A binder that settles against protein strands faces a mixed chemical problem: their side chains may be greasy or charged, and any exposed backbone offers hydrogen bonds only to a well-placed partner. Here the target was the Cupin 2 conserved barrel domain-containing protein from Dietzia timorensis, and the binder was a nanobody. All structures and effects came from computation, and none from experiment.

Target sequence: MEQNASSDNEGAAEWALIDSLGSAHPGGSTSKGVPEVKLLDVREGVRIIRIAFRAGDVMASHKAPGPIVILGQTGEVDVRIGNEGDPEAGDVTLRPGSALHIDSGKVHSLFANGPATVTLLLLTGT

Starting nanobody: DVQLVESGGGLVQPGGSLRLSCAASGDTGWLLLMGWYRQAPGKQRELVATITNLGIIKYADSVKGRFTISRDNAKNTVYLQMNSLRPEDTAVYYCNAERLDLGYKLKHYWGQGTLVTVSS

The two are predicted to dock like this:
């Protein structure tokens, strides 16, 4: 397909290459203690999101309205899954080359002891 | 919560230009996606253009090459430069934003709309 006269971000309706998944948190003026979140791509049924943690950044305990996949890109992110008393509760360290699938509605939190980056696939469709 | 205020609509002749602006205010945490939709009388609302907080852009085929979307993250403002306007572009243009909350919920916000009329 011929490219449009605009940037190559336009017209990528059927496929796209997404680079720079491991880009670090830039530092600076974002709220302390929370990671930077950037939307890398929008597809029907999915949002592809980069989450970049500084040392000590936390995504507090929460649950997603749909299933999610989290892929480790750089550094390590500790993920706590489930509540106290949940027989399937667990702790996982997400590293480069690992992916974590979490079912819809499952409570989890993320913490980075050092700088880290993950890719969140937020599944939004049927 | 998030409030979106559009401006820049009006009456313009075919071939003319307009620039729309949409400023977001309030709880503007992770505003991942901002964009423009339009609705002509008797038709469904349709996507015009979107831009992510990283700068990734999509356009509807009907506006490619004529419209340009841009975004100023520091001002939480999105712009739509509309050139080579046609009567078919006549519509109410709505600003839209998508925010991710801490529970990974995608919350969608709409402005009240700004009318663009392209007529001789």

Residues were numbered sequentially along each chain, without an antibody numbering scheme. Each candidate carried one mutation in the nanobody and was compared with the template, the best design up to that point, which was initially the starting sequence.

## Candidate 1: W30→H

W30, in CDR1, rested against target V37 and M59. Judged against the template, W30→H conferred diminished predicted binding. The complex could not be modelled with confidence. Histidine is smaller and more polar than tryptophan, and probably covered these nonpolar side chains less well.

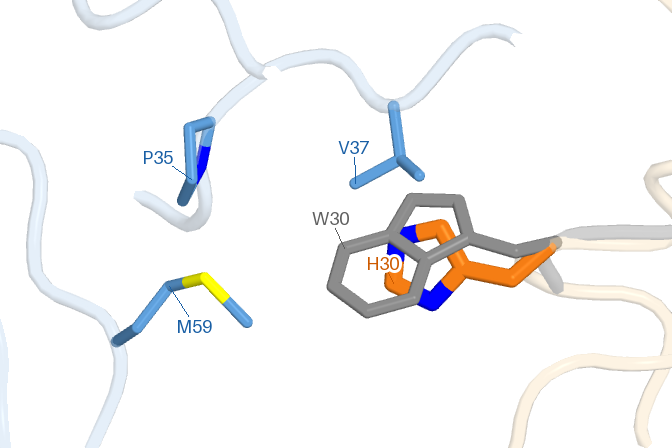
W30→H with target P35, V37 and M59, showing the old side chain in gray, the new one in orange and target residues in blue. Dashes in these pictures mark polar contacts in a single prediction; the text follows the consensus of the predictions, so the two can differ.

## Candidate 2: L32→Y

L32, also in CDR1, lay against target L39 and I49. The model suggested that L32→Y left affinity lower than before. No reliable binding arrangement emerged. A rigid ring with a polar hydroxyl may have fitted this aliphatic patch less well than leucine.

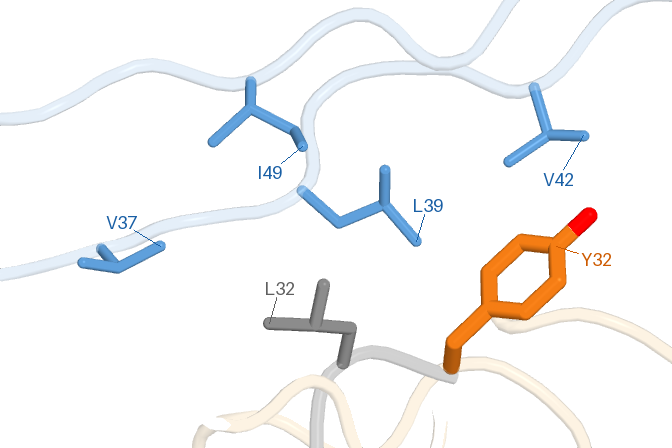
L32→Y with target V37, L39, V42 and I49.

## Candidate 3: E98→L

E98, in CDR3, formed a salt bridge with target R47. E98→L gave a worse predicted binder, whose placement was uncertain. Leucine cannot pair with arginine's positive charge, so loss of the bridge was the likely cause.

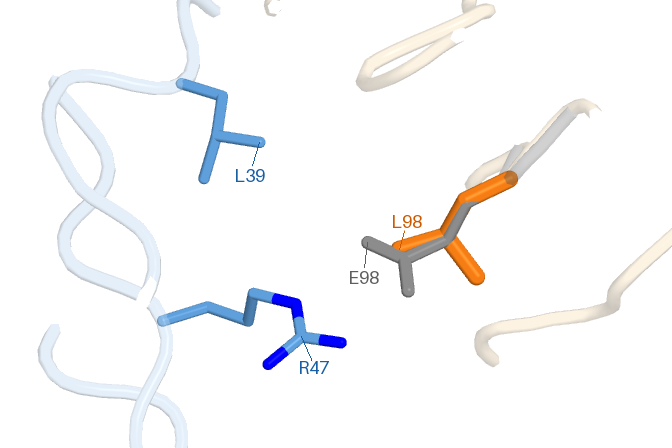
E98→L, laid onto the earlier design's pose, with target L39 and R47.

## Candidate 4: L100→Y

L100, in CDR3, only grazed target V37, I49 and L122. Relative to the template, L100→Y diminished computed binding, again without a dependable model of the complex. Leucine may have helped shape the loop in a space that did not suit an aromatic ring.

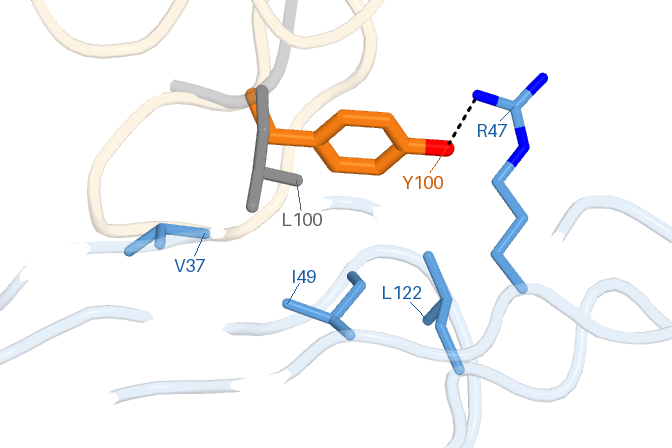
L100→Y with target V37, R47, I49 and L122.

## Candidate 5: T28→I

T28, in CDR1, made no lasting contact with the target. The model suggested that T28→I left affinity higher than before, and this candidate became the template. I28 also stayed clear of the target. In CDR3, however, the L102 backbone gained a hydrogen bond to target H62, while K105 lost contact with target P65. The benefit was presumably indirect, and no contact at the mutated position explained it.

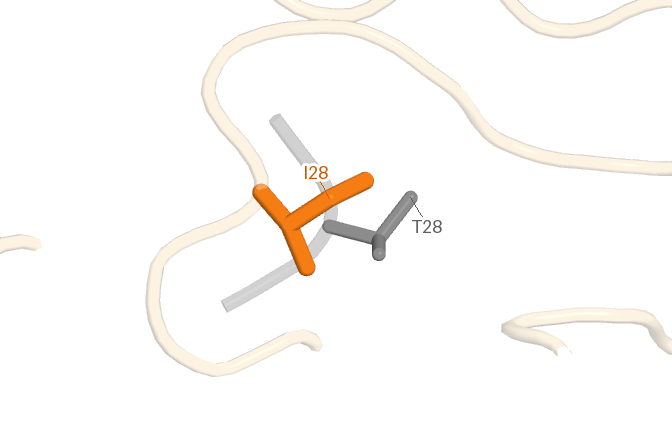
T28→I, with no target residue near enough to be drawn.

## Candidate 6: L54→A

L54, in CDR2, leaned on target K38. L54→A produced a better predicted binder and was carried forward alongside I28. Alanine kept the K38 contact. Elsewhere, nanobody Y104 gained a hydrogen bond to target H108, and nanobody E98 lost some packing against target R47. A methyl group apparently sufficed beside the lysine, and shedding bulk may have let the loop settle more comfortably.

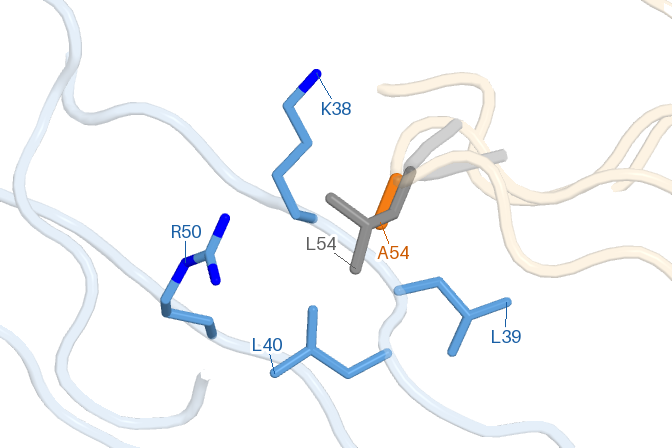
L54→A with target K38, L39, L40 and R50.

## Candidate 7: Y104→L

Y104, in CDR3, nestled among target M59, H62, A64, I68, H108, L120 and L122, and hydrogen-bonded to both histidines. Against the template, Y104→L conferred essentially no change in predicted binding and was not adopted. Leucine touched only target H62 and L120. The tyrosine's extensive contacts therefore seemed to contribute less than their appearance implied.

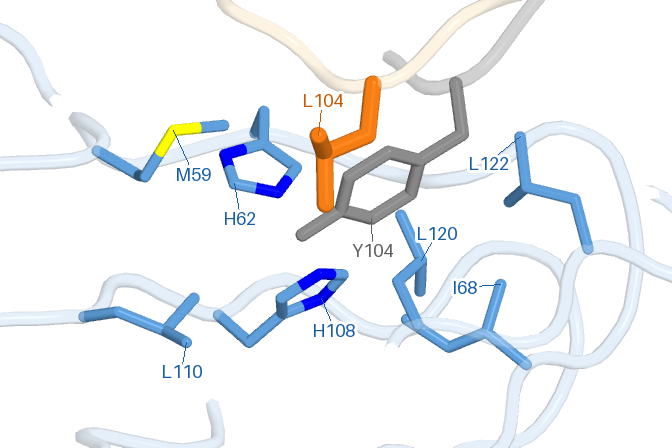
Y104→L with target M59, H62, I68, H108, L110, L120 and L122.

## Candidate 8: N53→D

N53, in CDR2, hydrogen-bonded to the backbone of target V37 and L39. It also lay against target K38 and bonded to it through its own backbone. The model suggested that N53→D lowered affinity. Aspartate retained the K38 and L39 interactions but lost the bond to V37. An amide can both donate and accept hydrogen bonds, whereas a carboxylate only accepts, which probably made it a poorer match for this strand.

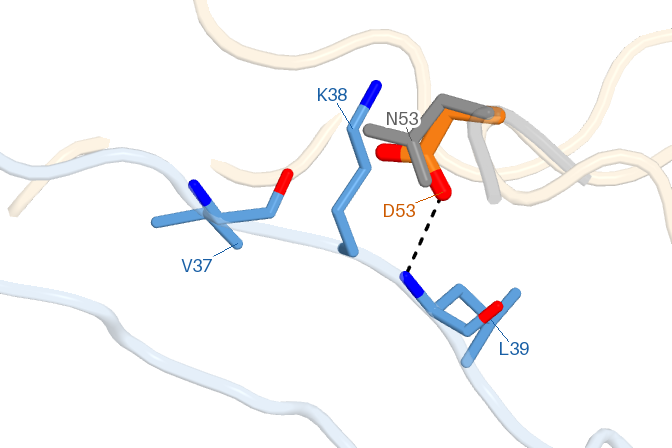
N53→D with target V37, K38 and L39.

## Candidate 9: L102→P

L102, in CDR3, reached target H62 through a backbone hydrogen bond. L102→P brought no appreciable change in predicted binding, and the template stood. Proline made no persistent contact with the target. The bond to H62 thus appeared dispensable, which also made it a doubtful explanation for the earlier gain from T28→I.

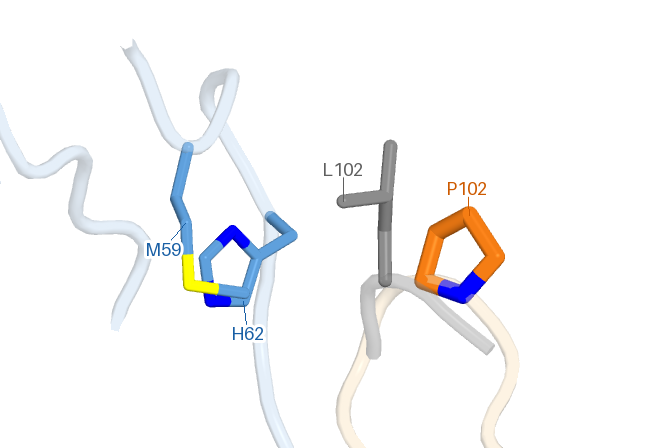
L102→P with target M59 and H62.

## Candidate 10: Y104→G

Y104→G removed the whole side chain that had sat among target M59, H62, H108 and their nonpolar neighbours. Judged against the template, it left computed binding about the same and was not retained. Glycine merely brushed target H62 and K63. The nanobody repositioned, its W30 gaining a hydrogen bond to the backbone of target P35 and its L106 leaving target L122. Rearrangement may have compensated, but together with the leucine variant this suggested that the ring was not essential.

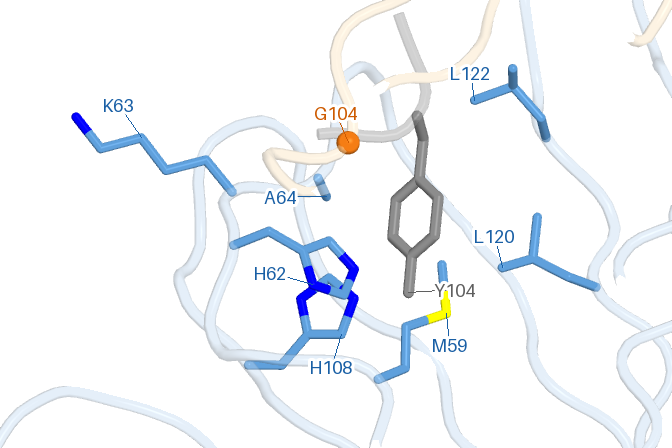
Y104→G with target M59, H62, K63, A64, H108, L120 and L122.

## Candidate 11: I56→R

I56, in CDR2, made nonpolar contact with target L40. The model suggested that I56→R raised affinity, and it joined I28 and A54 in the template. Arginine lay against target D41, formed a salt bridge with it, and hydrogen-bonded to the backbone of target L17 and L40. As the nanobody shifted, its W30 left target M59, and its Y104 lost contact with target A64 and the hydrogen bond to target H62. The long, positively charged side chain reached polar partners unavailable to isoleucine, which probably outweighed those losses.

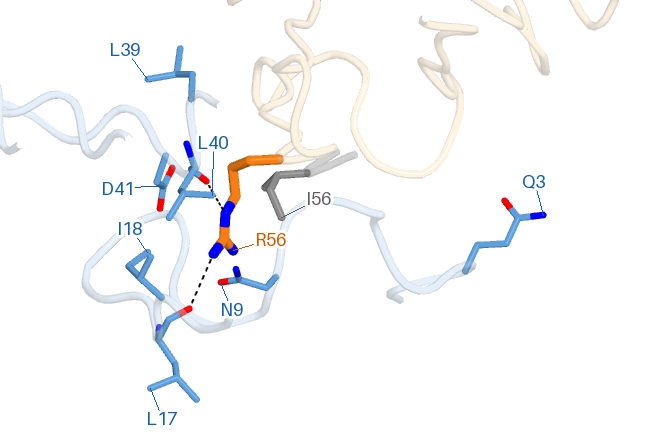
I56→R with target Q3, N9, L17, I18, L39, L40 and D41.

## Candidate 12: N53→H

N53 still held the backbone of target V37 and L39 and lay beside target K38. N53→H yielded a far worse predicted binder that could not be placed reliably. Histidine can form hydrogen bonds, but its ring presents them with different geometry and more bulk. As with aspartate, the likely fault was a failure to reproduce the amide's fit to the strand.

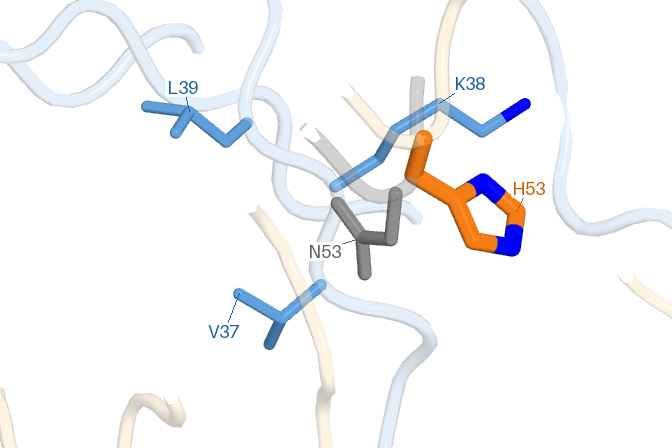
N53→H with target V37, K38 and L39.

## Candidate 13: R99→V

R99, in CDR3, had no regular partner on the target. Compared with the template, R99→V conferred no real change in predicted binding and was set aside. Valine likewise found no partner, although the nanobody moved. Its K58 gained a salt bridge with target D41 and a hydrogen bond to the backbone of target V42, but also approached the like charge of target R43. Attraction and repulsion may have cancelled.

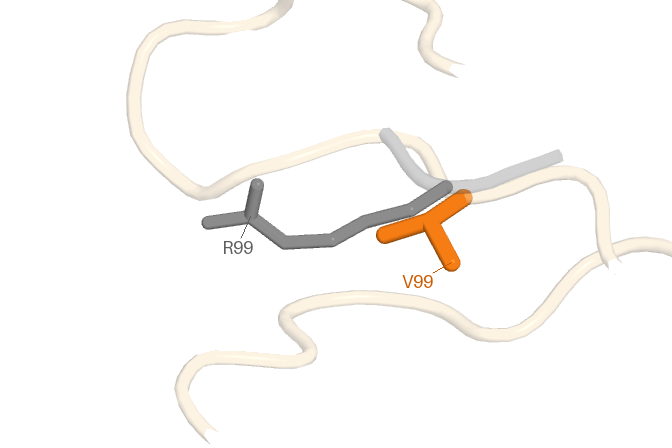
R99→V, with no target residue within drawing range.

## Candidate 14: L32→S

In the current template, L32 rested on target L39. The model suggested that L32→S left affinity far lower than before. Serine still touched L39, nanobody K58 gained a bond to the backbone of target V42, and nanobody Y104 recovered its hydrogen bond to target H62 and contact with target A64. The contacts alone did not explain the drop. A small polar side chain probably buried L39 poorly or gave CDR1 less support.

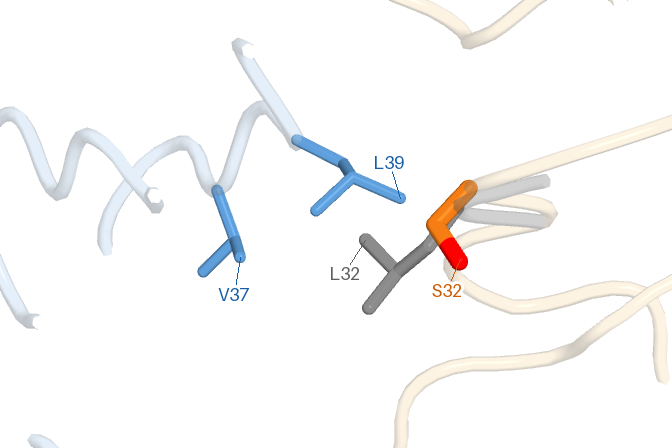
L32→S with target V37 and L39.

## Candidate 15: K105→R

K105, in CDR3, no longer engaged the target consistently. K105→R made essentially no difference to predicted binding, so lysine was kept. Arginine also stayed out of contact, while nanobody K58 gained a hydrogen bond to the backbone of target V42. Exchanging one positive side chain for another away from the interface presumably altered little.

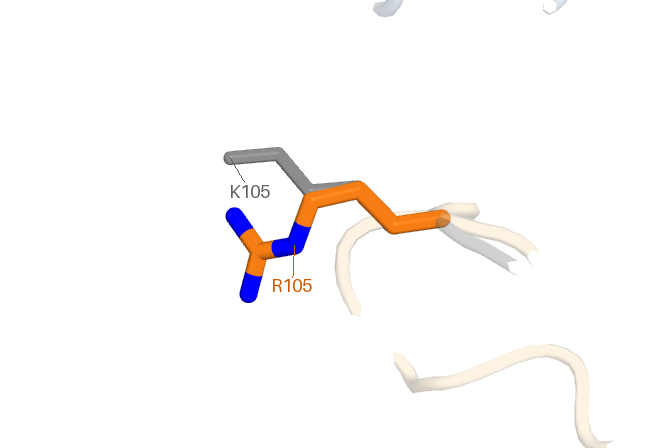
K105→R, with no target residue close enough to appear.

## Candidate 16: L100→P

L100 by now only skimmed target V37. Judged against the template, L100→P conferred greatly diminished predicted binding. Proline had no stable target contact, and the nanobody shifted: its W30 met target E36, and its Y104 regained the bond to target H62 and contact with target A64. So light a lost contact hardly accounted for the decline. Since tyrosine had also fared worse, leucine may have supported a CDR3 shape that neither a bulky ring nor a constrained backbone preserved.

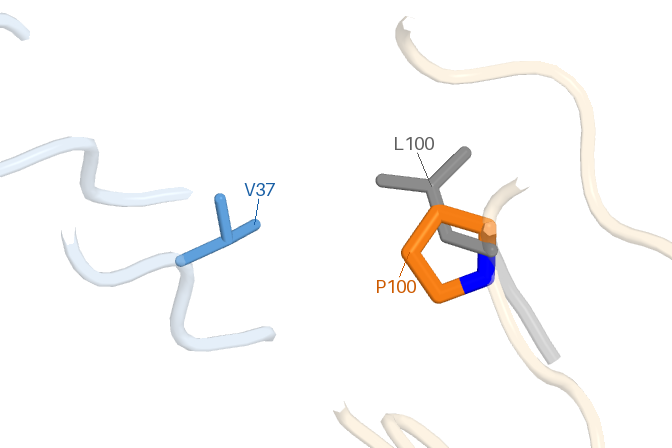
L100→P with target V37.

## Candidate 17: L32→K

L32→K placed a charged side chain where leucine had covered target L39. The model suggested that this left affinity far below the template's, and no trustworthy arrangement of the complex was found. Burying a charge against leucine is costly. Taken with tyrosine and serine, the result implied that this position needed both the nonpolar character and the size of leucine.

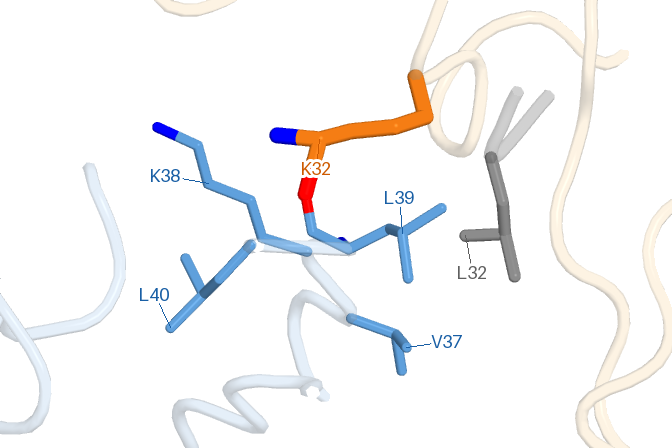
L32→K with target V37, K38, L39 and L40.

## The resulting design

The best design overall was candidate 11, carrying T28→I + L54→A + I56→R. Its predicted binding was far better than that of the starting nanobody, and its interface was modelled with confidence.

Final nanobody: DVQLVESGGGLVQPGGSLRLSCAASGDIGWLLLMGWYRQAPGKQRELVATITNAGRIKYADSVKGRFTISRDNAKNTVYLQMNSLRPEDTAVYYCNAERLDLGYKLKHYWGQGTLVTVSS

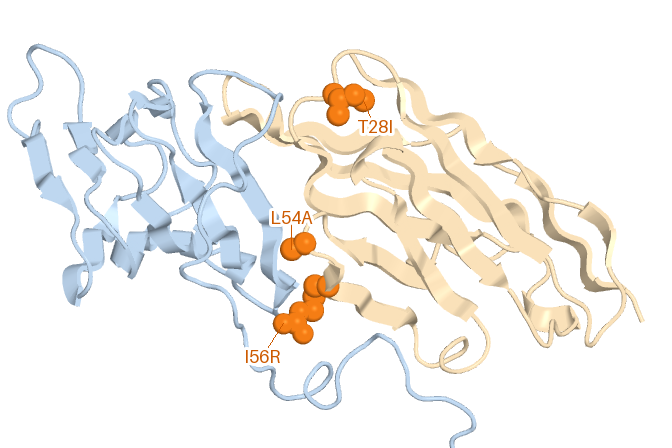
The whole final complex, with the target in pale blue, the nanobody in pale orange and the side chains that differ from the start as orange spheres.

## What the target asked of a binder

The predictions favored a binder centred on the target strand from V37 to D41. In CDR2, this meant asparagine at 53 to bond to the strand's backbone, a small alanine at 54 beside target K38 and L40, and arginine at 56 to reach target D41 and nearby backbone. Nanobody T52 also bonded to the backbone of target L39, but was never varied. Around this polar core, the models favored a large aromatic at 30 against target V34 and V37, leucine at 32 over target L39, and an acidic residue at 98 opposite target R47. Isoleucine at 28 and leucine at 100 were preferred despite little or no direct contact.

The predictions disfavored aspartate or histidine at 53, histidine at 30, polar, charged or aromatic replacements at 32, leucine at 98, and tyrosine or proline at 100. Nanobody positions 99, 102, 104 and 105 tolerated the mutations tried. Even the many contacts of Y104 could be given up at little computed cost, so the models favored a precise fit along the target strand over broad contact around target H62.